The binder covered a largely helical face of the target, the C-terminal domain of a bacterial CdiA tRNA nuclease. Leucines, valines and a tryptophan lay across this surface, along with a glycine and several polar and basic side chains. The binder was a 65-residue miniprotein that laid two helices against it. Nothing was tested at the bench, so every structure and every effect on binding described here is a model's prediction.

Target sequence: MPATRSYKRGFEFPHEGFVQRAIENYFTAAGFQLTTDNHIDLQCVHPVTSETWHIEAKGVTTQIGLDFRTCVGQLVQGMHSESAKYAIAIPDTQAYQAQVAKLKPWVVSRLGIHWLFVSQDGSVRIVAPSVA

Starting binder sequence: MPRKRSSKLSRRELIELVDELFEEVADAIEEFQKNGGGDSPFTKDELREMLDDFFEAVEELAREQ

At the outset, the binder's first helix ran past target Thr70, Gly73, Gln77 and Met79, and its second past target Arg69, Val72, Trp106 and Val107. Each trial was built on and compared with the best design so far, called the template.

Trial 1 combined Phe54→Ala + Gln65→Asn. Phe54, in the second helix, grazed target Gly73, and Gln65, at the binder's C-terminus, rested on target Arg110. The pair was predicted to be damaging and was dropped. The model could not place the variant with confidence. Glycine leaves a hollow in a helix surface that alanine may be too small to cover, although the shorter residue at position 65 could also have contributed.

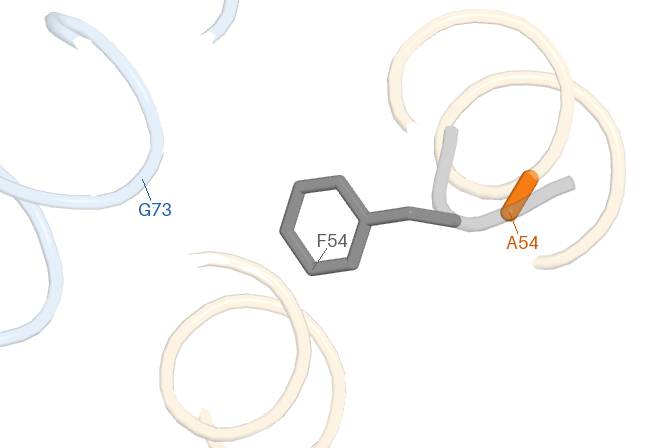
Phe54→Ala beside target Gly73, with the variant laid onto the earlier design's pose; in the close-ups the old side chain is gray, the new one orange and target residues blue. Here and below, any dashes link polar atoms that lie close in one sampled model; the discussion ignores those that don't recur across predictions.

Trial 2 made the substitution Asp19→Glu in the first helix, where the aspartate hydrogen-bonded to target Gln77. This variant scored below the template and gave no reliable binding arrangement. Since the charge was unchanged, the extra methylene probably carried the carboxylate beyond a comfortable fit with the glutamine.

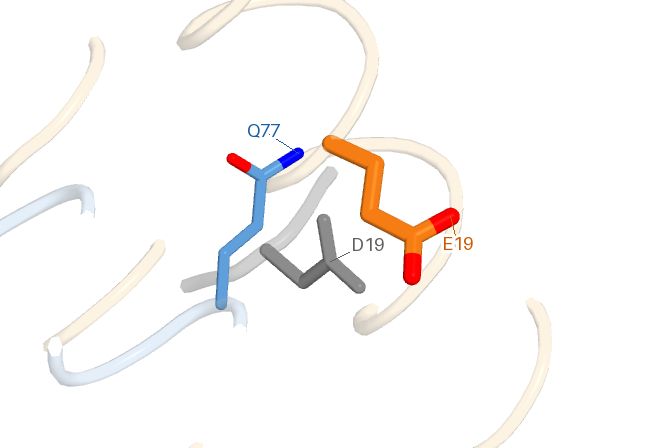
Asp19→Glu next to target Gln77.

In trial 3, Arg48→Glu altered a second-helix residue that sat close to the like charge of target Arg69. The substitution was predicted to be advantageous, and the variant became the template. Glu48 lay against target Leu66. The likely benefit was relief of repulsion between two arginines, with an acid now placed near a basic part of the target.

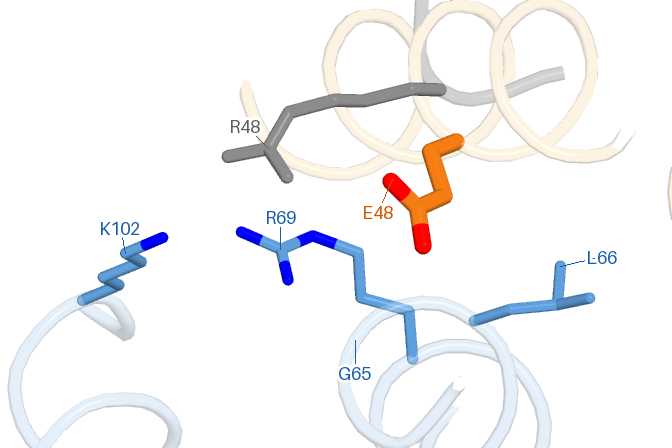
Arg48→Glu with target Gly65, Leu66, Arg69 and Lys102.

Trial 4 paired Gly36→Asp + Lys44→Gln. Gly36, in the loop between the helices, had no lasting contact with the target, while Lys44, early in the second helix, leaned on target Gln63. The variant scored above the template and replaced it. Gln44 still leaned on Gln63 and Asp36 found no partner, so the contacts do not explain the gain. Both substitutions made the binder more negative, which may suit this face, but their effects were not separated.

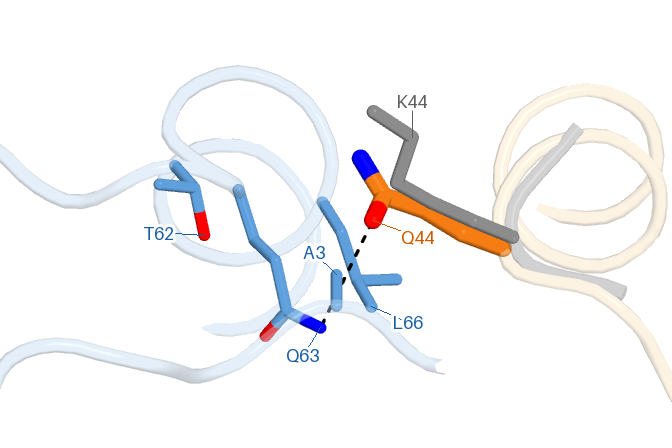
Lys44→Gln with target Ala3, Thr62, Gln63 and Leu66.

Trial 5 introduced Val18→Tyr + Gln44→Ser. Val18, in the first helix, packed against target Val76, and Gln44 against target Gln63. Together they were predicted to be damaging, and the template stood. Ser44 kept its partner, but Tyr18 shifted to target Val107 and Leu111. Binder Lys8 and Arg11 came up against the similarly charged target Arg110. Binder Phe54 left target Gly73, Phe55 left target Leu103, and Ala62 lost its backbone hydrogen bond to Arg110. This pattern suggests that the bulky ring levered the second helix out of place, though a cost from the serine cannot be excluded.

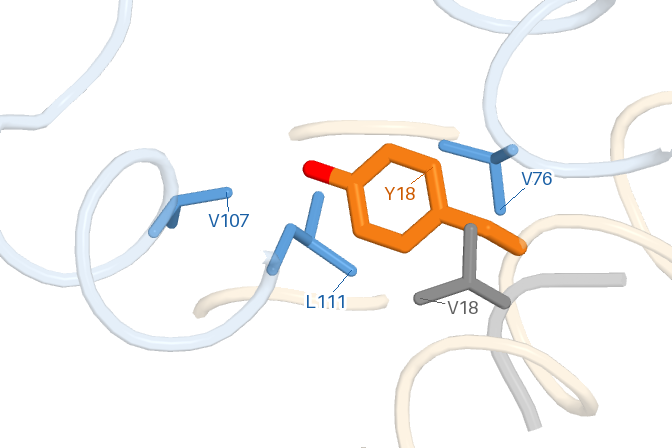
Val18→Tyr among target Val76, Val107 and Leu111.

The substitution in trial 6 was Phe22→Leu, at a first-helix residue that lay over target Thr70, Gly73, Gln74 and Gln77. It scored far below the template, and the complex could no longer be modelled confidently. Hydrophobicity alone was evidently insufficient. A flat ring can cover the backbone exposed at a glycine and reach the surrounding residues, which a smaller, branched leucine probably could not.

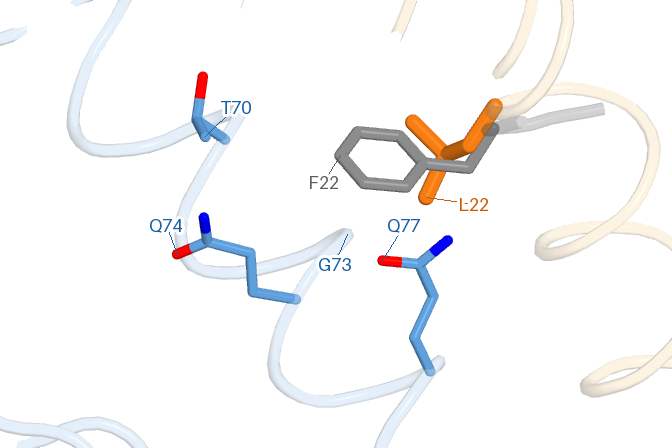
Leu in place of Phe22 (Phe22→Leu), with target Thr70, Gly73, Gln74 and Gln77.

Trial 7 tested Leu9→Met + Ile15→Leu. Leu9, just ahead of the first helix, hydrogen-bonded through its backbone to target Arg110, and Ile15 touched target Val76 and Met79. The pair was predicted to be tolerated, but brought no gain and was not kept. Met9 preserved the backbone bond. Leu15 held both partners and added target Leu111, which binder Leu14 gave up. Elsewhere, binder Asp19 settled against target Gln77, Val58 reached target Leu111, and Glu59 formed a salt bridge with target Lys104. Similar hydrophobic side chains appeared to redistribute the packing without improving it.

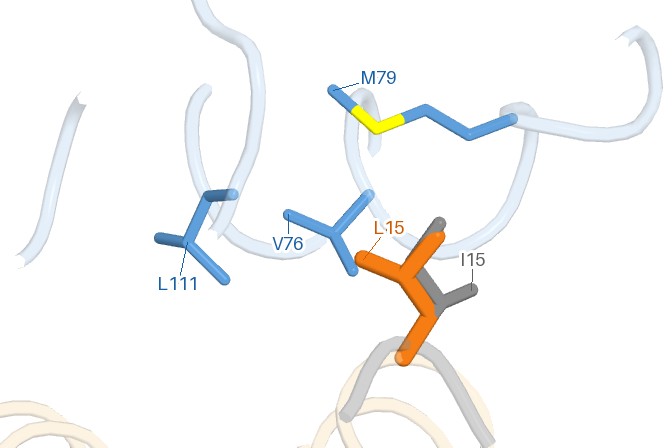
Ile15→Leu with target Val76, Met79 and Leu111.

Trial 8 changed two acids in the second helix, Asp52→Arg + Glu59→Asp. Asp52 formed a salt bridge with target Arg69, while Glu59 lay against target Lys104 and Val107 and made a backbone hydrogen bond with target Trp106. The combination was predicted to be severely damaging and was discarded. No dependable structure of the complex emerged. Turning an attraction to Arg69 into a repulsion is the more obvious explanation, but the shorter Asp59 may also have lost packing.

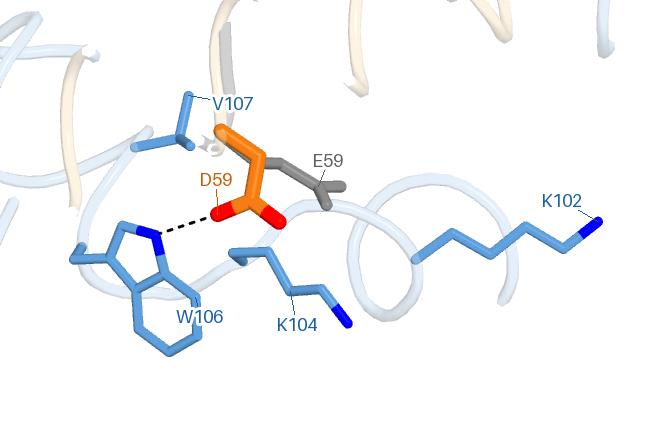
Glu59→Asp near target Lys102, Lys104, Trp106 and Val107.

In trial 9, Gly37→Leu + Leu51→Tyr replaced a loop glycine with no regular target partner and a second-helix leucine that rested on target Arg69. The variant scored well below the template, with its position on the target left uncertain. Tyrosine may have been too bulky beside Arg69, or the loop may have needed glycine's flexibility; this trial could not distinguish the two.

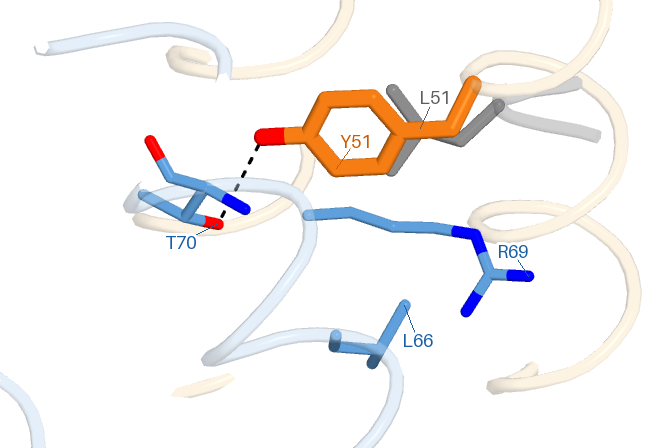
Leu51→Tyr with target Leu66, Arg69 and Thr70.

Trial 10 returned to the aspartate hydrogen-bonded to target Gln77, this time with Asp19→Ser. The variant scored above the template and was carried forward. Ser19 nestled against Gln77 and made a backbone hydrogen bond with it. Taken with the glutamate result, this suggests that a short side chain lets the first helix sit close to the glutamine, and that a negative charge is unnecessary here.

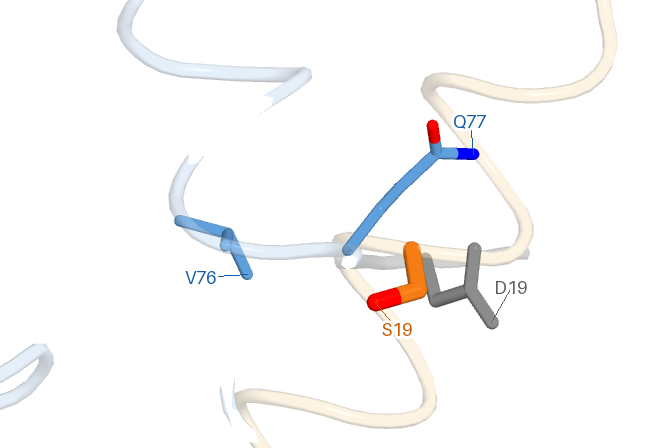
Asp19→Ser beside target Val76 and Gln77.

Trial 11 was Phe42→Tyr, at a loop residue with no persistent target contact. It was predicted to be tolerated, scoring level with the template, which was retained. Tyr42 also stayed clear of the target, so its added hydroxyl presumably had nothing to act on at the interface.

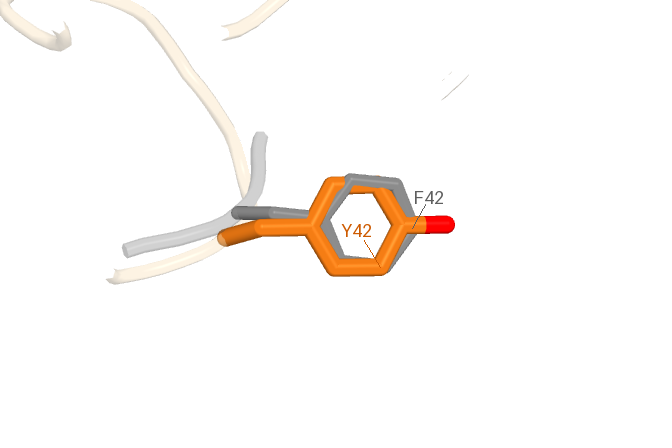
Phe42→Tyr, with no target residue close enough to be drawn.

Trial 12 brought together Gly38→Glu + Val58→Met. Gly38 sat in the loop without a steady partner, and Val58, in the second helix, only brushed target Val107 and Leu111. The pair was predicted to be advantageous and gave a new template. Met58 packed against target Val72 and Val107, while Glu38 remained unengaged. Binder Arg63 took up a contact with target Trp106 as Glu59 lost its packing there, and Ser19 lost its backbone bond to target Gln77. The longer, flexible methionine plausibly filled a hydrophobic space that valine left open, although the extra negative charge in the loop may have shared the credit.

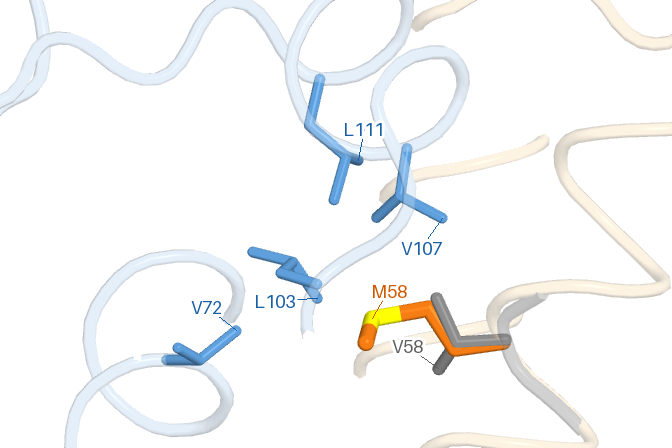
Val58→Met among target Val72, Leu103, Val107 and Leu111.

Trial 13 applied Leu9→Asp + Leu14→Lys. Leu9 supplied the backbone bond to target Arg110, and Leu14, in the first helix, lay against target Arg110 and Leu111. The variant scored far below the template and was set aside. Neither new residue held on to the target. Binder Arg11 also lost its hydrogen bond to the backbone of target Leu111, Ile15 left target Met79, and Val18 left target Val76. New contacts from binder Gln33, Met58 and Glu59, to target Asp67, Leu111 and Lys104 respectively, did not compensate. Placing charges in this hydrophobic cluster seems to have peeled the start of the first helix away.

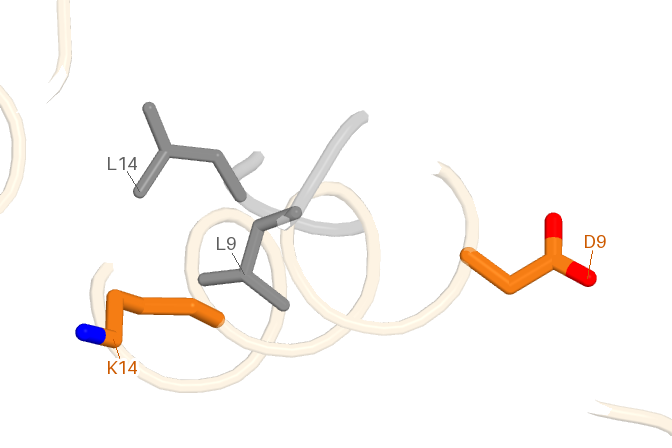
Leu14→Lys and Leu9→Asp, with the old binder laid onto the new pose and no target residue close enough to be drawn.

In trial 14, Leu51→Phe replaced a leucine that by then touched both target Leu66 and Arg69. The substitution was predicted to be damaging and was not adopted. Phe51 kept both partners and reached target Thr70, but binder Gln44 came away from target Gln63. The ring may have pushed this end of the helix outward, which would also fit the earlier tyrosine variant.

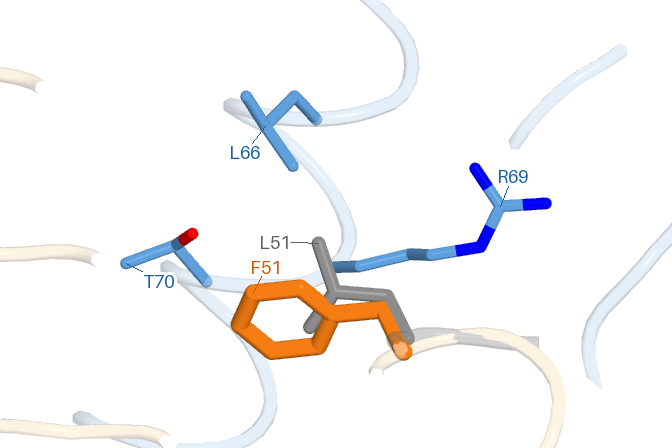
Leu51→Phe with target Leu66, Arg69 and Thr70.

Trial 15 examined Met58→Phe, where the methionine packed against target Val72 and Val107. The template held, as the variant scored below it. Phe58 touched target Val76, Val107 and Leu111 but no longer Val72, and binder Phe55 lost contact with target Phe68. A rigid ring probably could not follow the methionine's path and disturbed its neighbour instead.

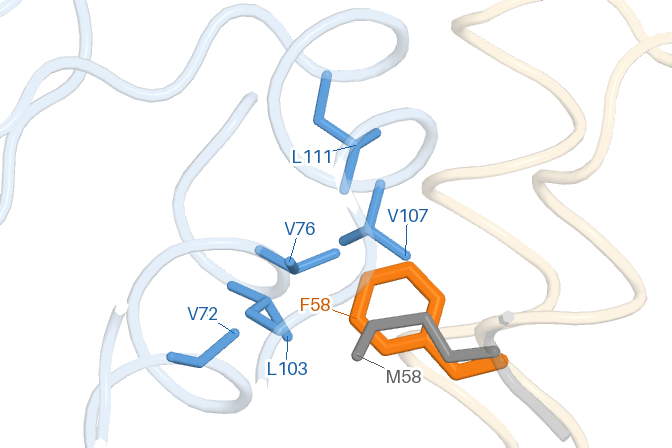
Met58→Phe among target Val72, Val76, Leu103, Val107 and Leu111.

Trial 16 made the substitution Val18→Ile at the valine facing target Val76. It was predicted to be tolerated, with little change either way, and was not carried forward. Ile18 kept Val76 and also reached target Leu111. There was apparently room for one more carbon, but no benefit from it.

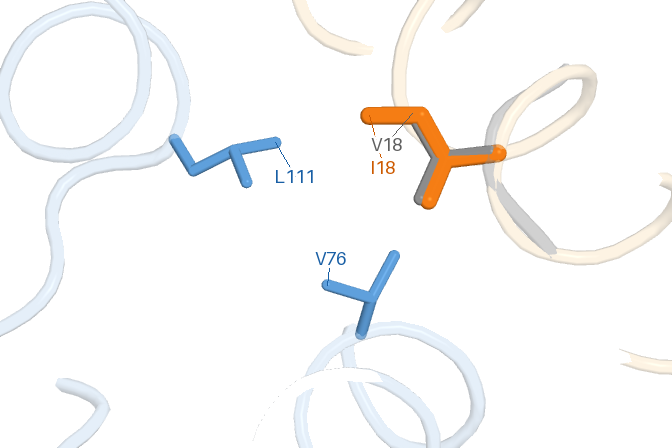
Val18→Ile with target Val76 and Leu111.

Trial 17 combined Phe22→Asn + Ile29→Gln in the first helix. Phe22 covered target Thr70, Gly73, Gln74 and Gln77, and Ile29 rested on Thr70. The pair was predicted to be highly damaging and was rejected. The model found no trustworthy placement for the binder. Two hydrophobic contacts had been exchanged for polar amides, and the leucine trial suggests that losing the ring at position 22 could have been enough by itself.

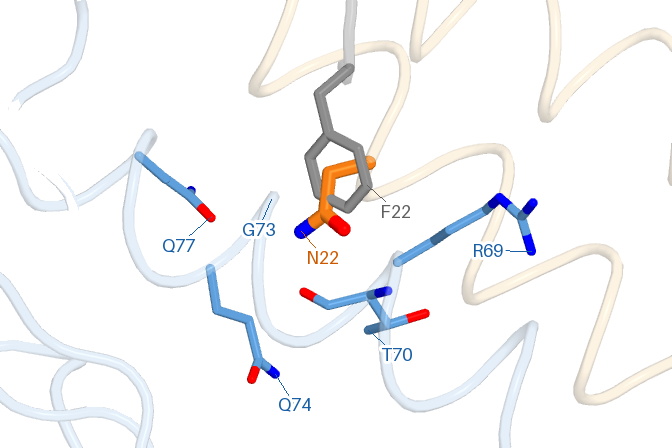
Phe22→Asn with target Arg69, Thr70, Gly73, Gln74 and Gln77.

The best design overall was the template from trial 12, carrying Asp19→Ser + Gly36→Asp + Gly38→Glu + Lys44→Gln + Arg48→Glu + Val58→Met. It scored far above the starting binder, and its interface was predicted with confidence. In that model, binder Glu48 joined Asp52 in a salt bridge to target Arg69, and Gln44 hydrogen-bonded to target Gln63.

Final binder sequence: MPRKRSSKLSRRELIELVSELFEEVADAIEEFQKNDGEDSPFTQDELEEMLDDFFEAMEELAREQ

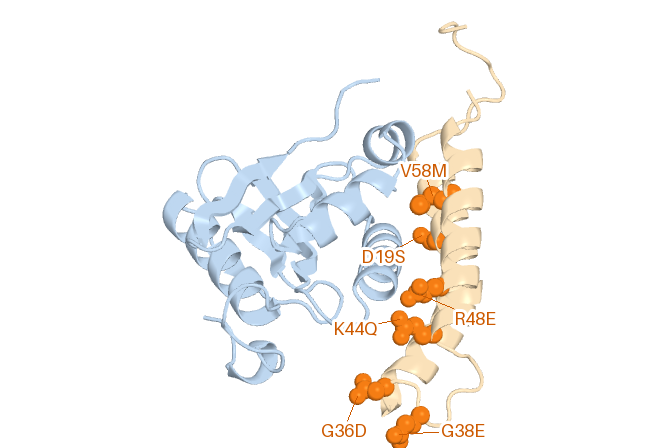
The whole final complex, with the target pale blue, the binder pale orange and the side chains that differ from the start shown as orange spheres.

Taken together, the predictions favored a hydrophobic core of carefully matched sizes. Its clearest requirement was phenylalanine at binder position 22, over target Gly73, with Phe54 alongside and Phe55 against target Phe68, Arg69, Val72 and Leu103. Around these rings, the preferred residues were leucine at 51, flexible methionine at 58, valine or isoleucine at 18, and hydrophobic side chains at 9, 14 and 15 near target Met79, Arg110 and Leu111. At the polar edges, the predictions favored acids at 48 and 52 facing target Arg69 and a small serine at 19 beside target Gln77. The features to avoid were positive charge near Arg69, a longer acid at 19, a smaller residue at 22 and aromatic rings at 51 or 58. On the evidence of paired substitutions only, tyrosine at 18, alanine at 54 and charges at 9 and 14 were also disfavored.